Changing a nanobody against a Sphingobacterium protein

The target is a putative signal transducing protein from Sphingobacterium, and the sequence used here may be just one domain of it.

Target sequence: MENNWVKIATYTNELTSELAKVLLEQHGIVVVLLNKQDSSFKFGKIELLVQEGDAKNAQEIINEQNEKGIDEN

The binder is a nanobody of 122 residues, numbered sequentially along the chain and not by an antibody scheme.

Starting nanobody: QVQLQESGGGLVQAGGSLRLSCAASGTTSGITAMGWYRQAPGKERELVAGIYRSGVTLYADSVKGRFTISRDNAKNTVYLQMNSLKPEDTAVYYCAVVKPGEYDPDVSYVYWGQGTQVTVSS

Co-folded model of the target and the binder:
């Protein structure tokens, strides 16, 4: 089985990246978080990757989580 | 532009309970996540619990079943109910709040409280 990992989100903080991982895992999606801080910048980026076959579904789940970010408050 | 006010820390005997509160004020619209970190002397700061605005929660393995994170959306306040406390839980606890940048939504800002001491004696 070939693993075609695709990036579907980028985070600048641990808290949000770990919550997104938990959210996707609750939907049965395997998640990898990659910390890119070794690129010599002050701030690291955390990339959230899923297998290609899950990418569309994972993106939809994350978007639904975030789509109401402005109407909740 | 987010200001955090923590409360609820203190000294408690092992087996006891404490409830931490963190109220966010200022430009609080768009807060996507809130959480608690802790730092014990000589250790790195660690994530204890987090909550998405939707209610999805996460916990460090060391606190699962004993700690409960919750939020009051009307007050922009996050709580950490800490039960069955152990001496190992002794640390400064920090509230964290995540908000996307107003001018660059790909950039998220983390706002930190000043910390509240929790000390668990045996």
């Amino acid at each position: 089985m070939e693993n075609n990992w695709v990036k579907i989100a980028t985070y600048t903080n641990e808290l949000t990246s770990e919550l997104a991982k938990v959210l996707l895992e609750q939907h049965g999606i395997v998640v990898v978080l990659l910390n890119k801080q070794d690129s010599s910048f002050k701030f690291g980026k955390i990339e959230l990757l899923v297998q290609e076959g899950d990418a569309k579904n994972a993106q939809e789940i994350i978007n639904e989580q975030n789509e109401k970010g402005i109407d909740e408050n | 532009q987010v200001q955090l006010q923590e409360s609820g820390g203190g000294l408690v005997q092992a087996g006891g309970s404490l409830r931490l509160s963190c109220a966010a004020s200022g430009t609080t619209s768009g807060i996507t996540a809130m959480g608690w970190y802790r730092q014990a002397p000589g250790k790195e700061r660690e994530l204890v619990a987090g909550i998405y605005r939707s209610g999805v929660t996460l916990y460090a393995d060391s606190v699962k079943g004993r700690f409960t994170i919750s939020r009051d959306n009307a007050k922009n306040t996050v709580y950490l109910q800490m039960n069955s406390l152990k001496p190992e839980d002794t640390a400064v606890y920090y509230c964290a709040v995540v908000k996307p940048g107003e001018y660059d939504p790909d950039v998220s800002y983390v706002y930190w409280g000043q910390g509240t001491q929790v000390t668990v004696s045996s």

The site centres on the target helix running from E14 to Q26. It also takes in the loop residues T12 and N13, the helical Q65 and N66, and the tail from G69 onward.

All structures here are computed, and variants are judged by a predicted interface score, with nothing measured in the lab. Each is built on and compared with the reference, the best design so far, which is initially the starting nanobody.

1. G50M, in CDR2, is far inferior by the score. The glycine lies just within reach of target L15 and L19, and with methionine the nanobody has no reliably predicted pose. Glycine has no side chain, so a likely explanation is that it leaves room these leucines need.

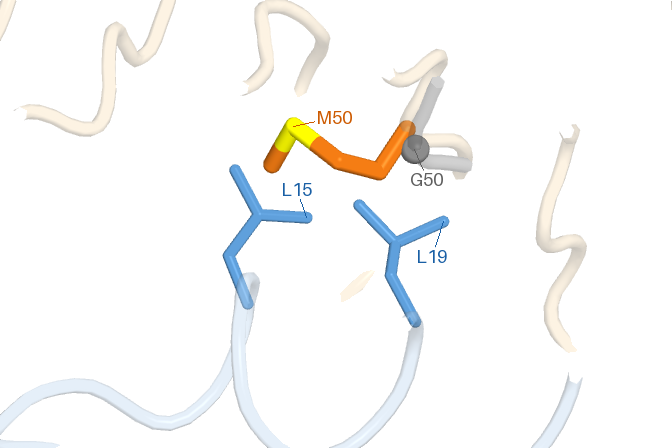
G50M laid onto the reference pose near target L15 and L19, with the old side chain in gray, the new one in orange and target residues in blue. Throughout, dashed lines are the polar contacts of just the one model drawn; the discussion ignores those that don't recur across predictions.

2. M34L, S54Q and V98N together leave the score about level. In CDR1, residue 34 only grazes target L15 either way. In CDR2, residue 54 gives up a hydrogen bond to target Q65 and rests against K68. In CDR3, residue 98 trades packing on target N13 and L15 for a hydrogen bond to N13 and packing on T16. Binder Y37 moves its hydrogen bond from target E14 to the L15 backbone, and binder V56 picks up target V22. Gains and losses may cancel, and the reference stands.

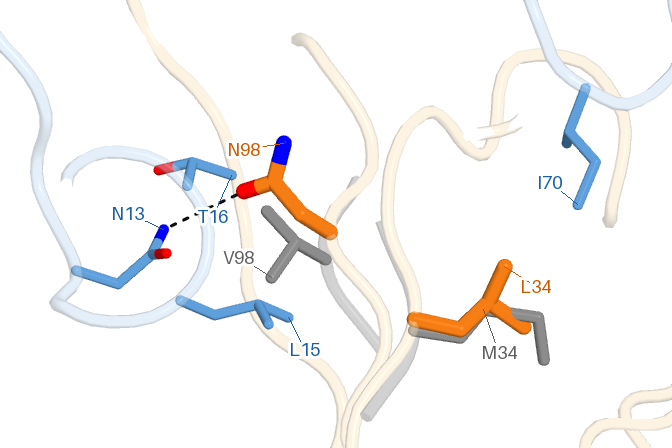
V98N and M34L with target N13, L15, T16 and I70.

3. With Y52F, in CDR2, the variant is superior by the score. Tyrosine packs against target L19, A20, L23 and Q65 and hydrogen-bonds to the A20 backbone. Phenylalanine loses that bond and the L23 contact, keeps the rest and adds T16. The hydroxyl appears dispensable, perhaps because this largely nonpolar patch does not repay the cost of taking it out of water. This variant becomes the reference.

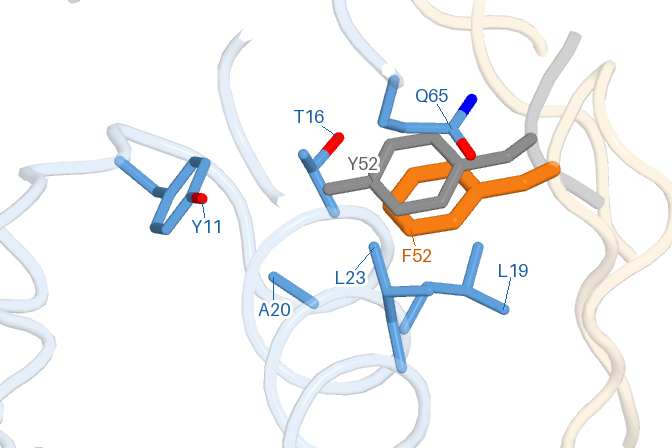
Y52F among target T16, L19, A20, L23 and Q65.

4. Y103F, in CDR3, makes no real difference to the score. Neither ring keeps up a contact with the target. The same chemical change as at position 52 seems to matter little away from the interface, and it is not kept.

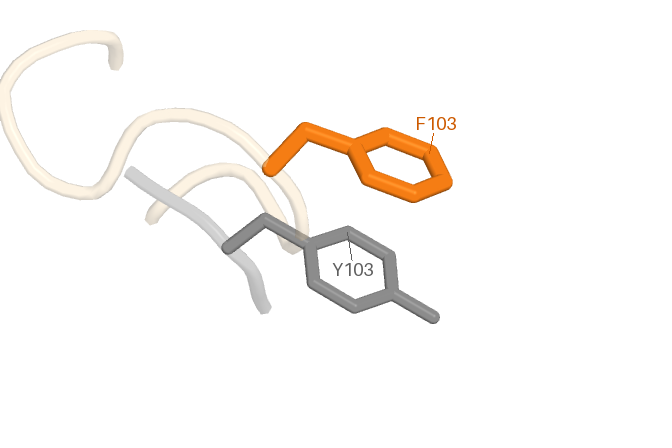
Y103F, with no target residue near enough to be drawn.

5. G35L, in CDR1, proves far inferior by the score. The glycine sits at the edge of contact with target L15, and the leucine variant cannot be placed on the target with confidence. As at position 50, the empty space may be what counts, and a hydrophobic side chain is no help if it does not fit.

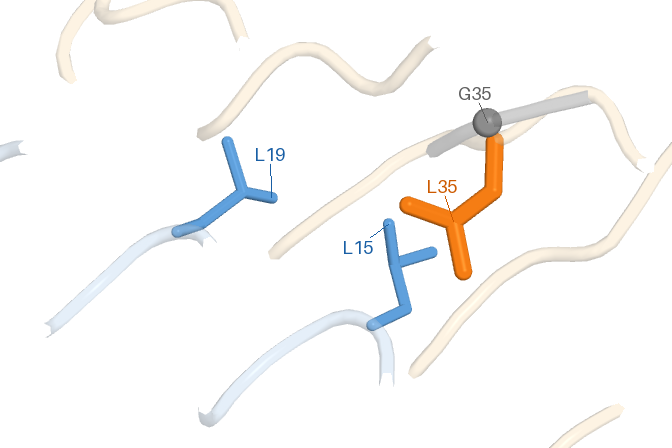
G35L laid onto the reference pose beside target L15 and L19.

6. The CDR1 change I31K scores on a par with the reference. Isoleucine has no lasting target contact, whereas lysine lies against target D71, and binder R53 gains a hydrogen bond to the backbone of target K68. Contacts with a potentially mobile tail may be worth little, and I31 stays.

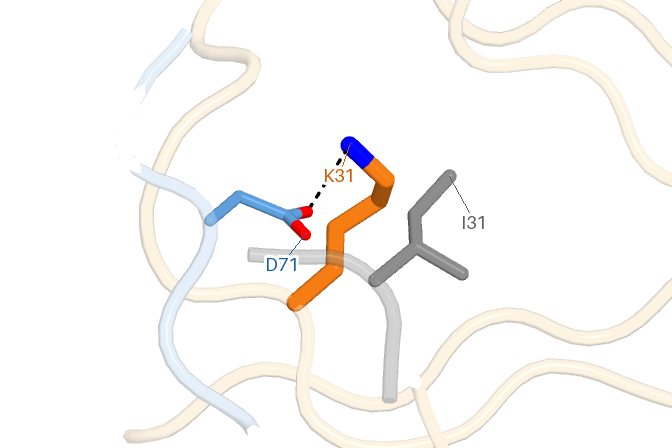
I31K next to target D71.

7. V107I, in CDR3, leaves the score essentially unchanged. Valine only brushes target T12, and isoleucine makes no persistent contact. The extra carbon seems to find nothing to pack against, so the reference is retained.

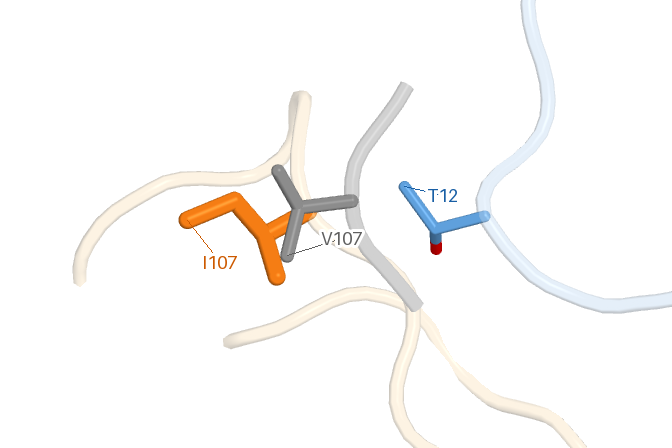
V107I near target T12.

8. For V56E, in CDR2, the result is far inferior by the score. Valine packs on target L23, while the glutamate variant yields no dependable pose. A charged group probably suits this hydrophobic stretch of helix poorly, since it would shed water without an obvious partner to compensate.

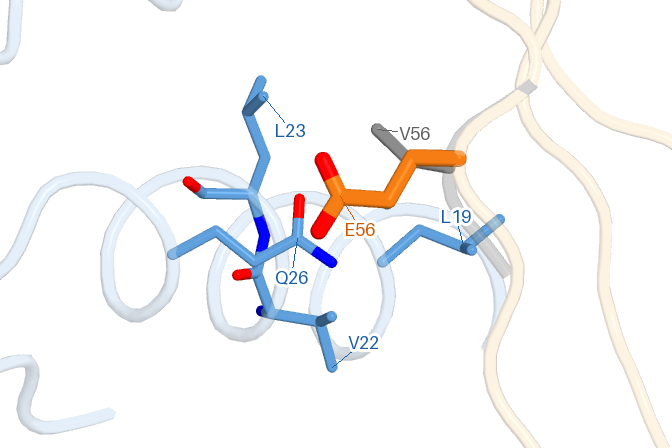
V56E laid onto the reference pose with target L19, V22, L23 and Q26.

9. G50K, F52Y and S54T, all in CDR2, give a variant far inferior by the score. In the reference, G50 skims target L15 and L19, F52 packs on T16, L19, A20 and Q65, and S54 hydrogen-bonds to Q65. The variant has no trustworthy pose. No change is isolated, but lysine is the main suspect, because methionine at 50 is enough to lose the pose and the starting design accommodates Y52.

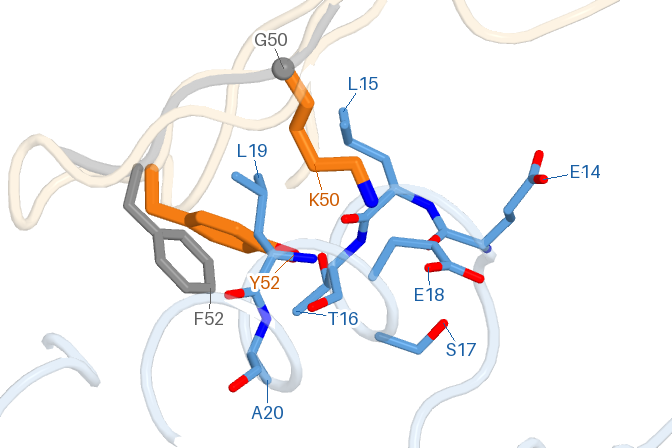
F52Y and G50K laid onto the reference pose along target E14 to A20.

10. F52L comes out roughly even with the reference by the score. Leucine keeps target L19 and Q65, loses T16 and A20, and reaches L23. This suggests that the position needs a sizeable nonpolar group, which does not have to be aromatic. F52 is carried forward.

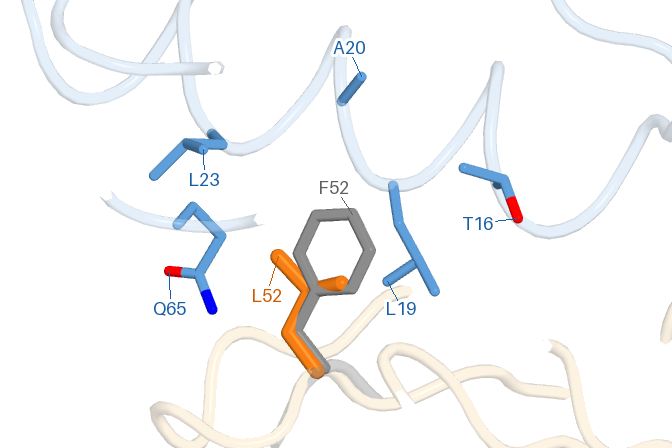
F52L among target T16, L19, A20, L23 and Q65.

11. D106T, in CDR3, has no appreciable effect on the score. A glancing contact with target T12 gives way to an equally faint one with T10. Binder R53 gains packing and a salt bridge with target E72, yet this further link to the tail brings no net benefit. The reference stands.

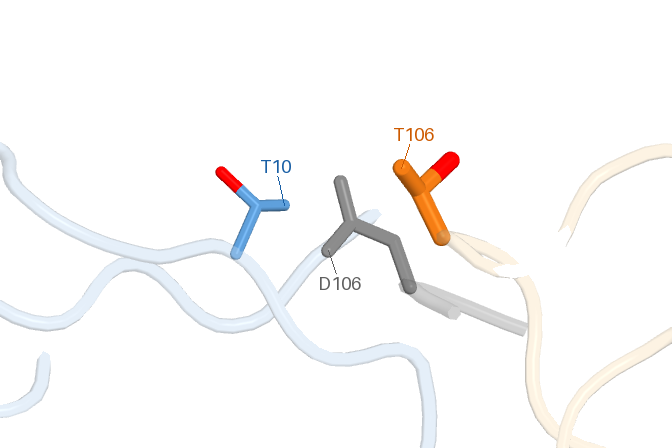
D106T near target T10.

12. T57A, in CDR2, is superior by the score. Threonine and alanine both make only marginal contact with target L19 and V22, so the contacts do not explain the gain. Removing a branched side chain might let the neighbouring binder residues settle better, but that is conjecture. The new reference carries F52 and A57.

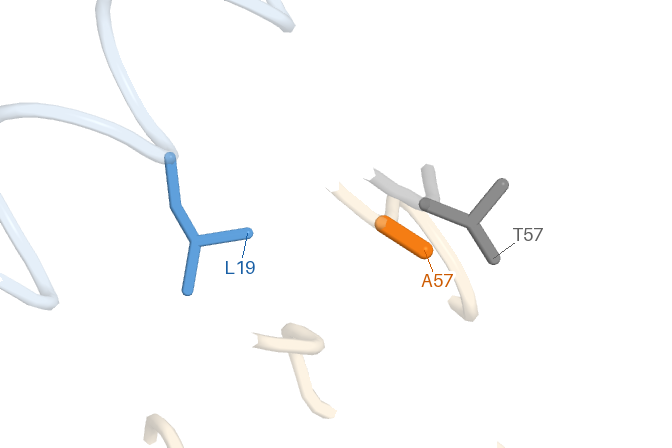
T57A near target L19.

13. I51P, also in CDR2, turns out far inferior by the score. Isoleucine hardly reaches target L19, yet proline leaves no convincing pose. Proline lacks a backbone NH and restricts backbone angles, so it may distort the strand that presents binder G50 and F52.

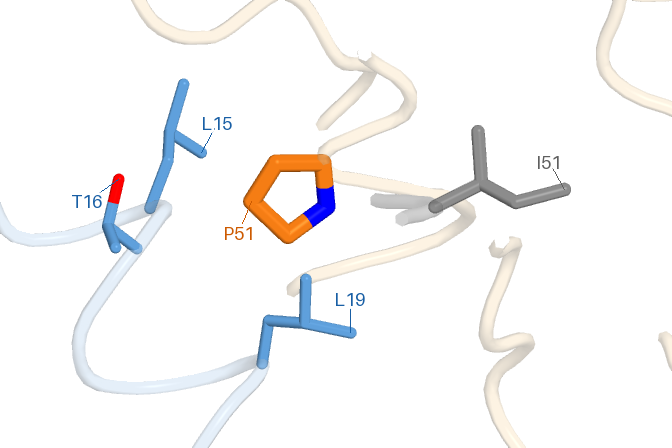
I51P with target L15, T16 and L19.

14. With S108G, in CDR3, the score holds about steady. Both residues hydrogen-bond to target T12 through their own backbone, which would explain why the side chain can go at little cost. The change is not adopted.

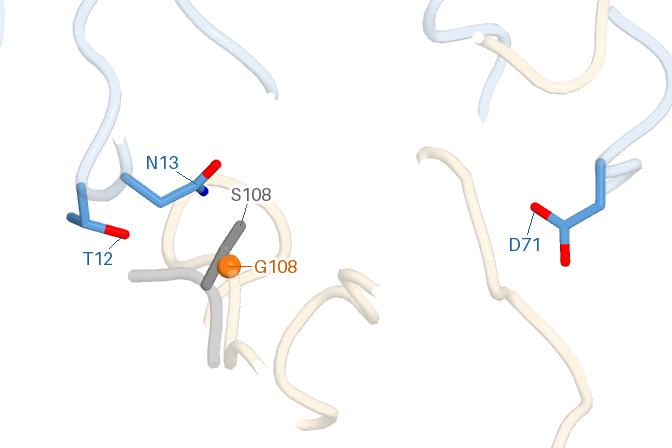
S108G with target T12, N13 and D71.

15. The combination of F52M, A57V and D106L is inferior by the score. Methionine packs on target L19, A20, L23 and Q65, exchanging T16 for L23. Residue 57 stays barely in reach of target L19 and V22, and residue 106 loses its faint touch on T12. Binder R53 again packs and forms a salt bridge with target E72. Valine restores a branch like threonine's at 57, which could contribute, but the loss cannot be assigned to one change.

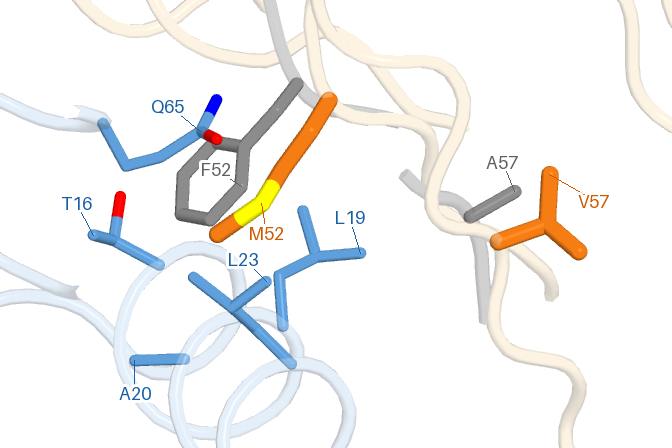
F52M and A57V with target T16, L19, A20, L23 and Q65.

16. V56N, D106N and V107L also produce a variant inferior by the score. Where valine packs on target L23, asparagine merely grazes L19, L23, Q26 and Q65. Residues 106 and 107 remain at the fringe of target T12, and binder L47 loses its packing on target E14. A polar residue at 56 is a plausible cause, in line with V56E, though it is not tested alone.

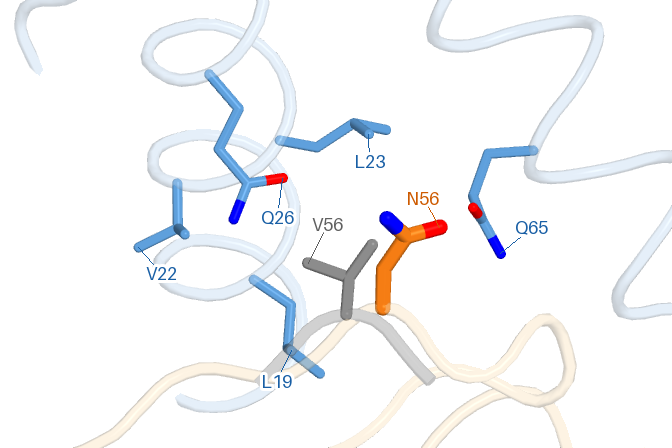
V56N facing target L19, V22, L23, Q26 and Q65.

17. L58A, P100R and V110L together are superior by the score. In CDR2, the smaller residue 58 keeps target E18 and L19 but releases V22. In CDR3, arginine at 100 hydrogen-bonds to the backbone of target N66, where proline has no stable contact, and residue 110 loosens its hold on target N13. Binder Y37 leaves its hydrogen bond with target E14 to pack on L15 and bond to its backbone. Binder F52 shifts from target T16 to L23, and binder S108 loses its bond to target T12. The nanobody appears to reseat slightly on the helix, with no single change clearly responsible. All three enter the reference.

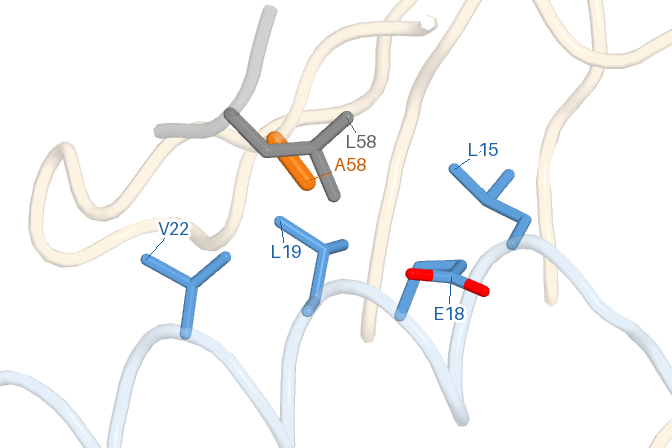
L58A with target L15, E18, L19 and V22.

18. A33P, in CDR1, is inferior by the score. Alanine packs on target L15, and proline extends this to T16 and L19, but binder V98 loses its own packing on target L15. The ring may crowd that neighbour or strain the backbone, so touching more residues need not mean a better fit. A33 stays.

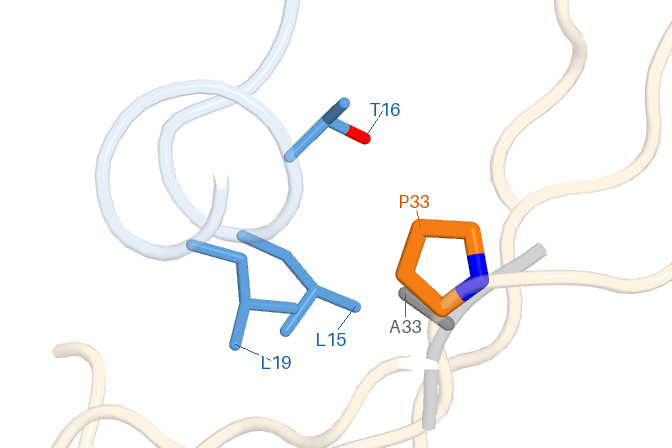
A33P against target L15, T16 and L19.

The best design overall is variant 17, carrying Y52F, T57A, L58A, P100R and V110L. It is far superior to the starting nanobody by the score, and its interface is predicted with confidence.

Final nanobody: QVQLQESGGGLVQAGGSLRLSCAASGTTSGITAMGWYRQAPGKERELVAGIFRSGVAAYADSVKGRFTISRDNAKNTVYLQMNSLKPEDTAVYYCAVVKRGEYDPDVSYLYWGQGTQVTVSS

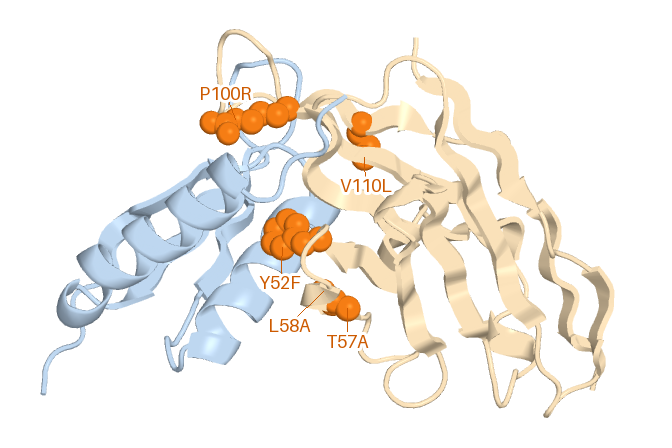
The whole final complex, with the target in pale blue, the binder in pale orange and side chains that differ from the start as orange spheres.

For this target, the predictions favor a close, mostly nonpolar fit around the helix. Target L15 is held by binder A33, Y37, L47 and V98, with Y37 also bonding to its backbone. Target L19, A20, V22 and L23 are covered by phenylalanine at binder position 52, where leucine does about as well, together with valine at 56 and alanine at 58. Alanine is also favored over threonine at 57.

Polar contacts line the edge in the final model. Binder R100 bonds to the backbone of target N66, while target D71 forms salt bridges with binder R53 and R71 and backbone hydrogen bonds with binder G30 and I31. Their individual worth is untested, and added tail contacts alone bring no predicted gain in binding. Nor do the single changes tried at binder positions 103 and 106 to 108.

The predictions favor keeping glycine at binder positions 35 and 50, and avoiding bulky residues there, charged or polar side chains at 56, and proline at 33 or 51.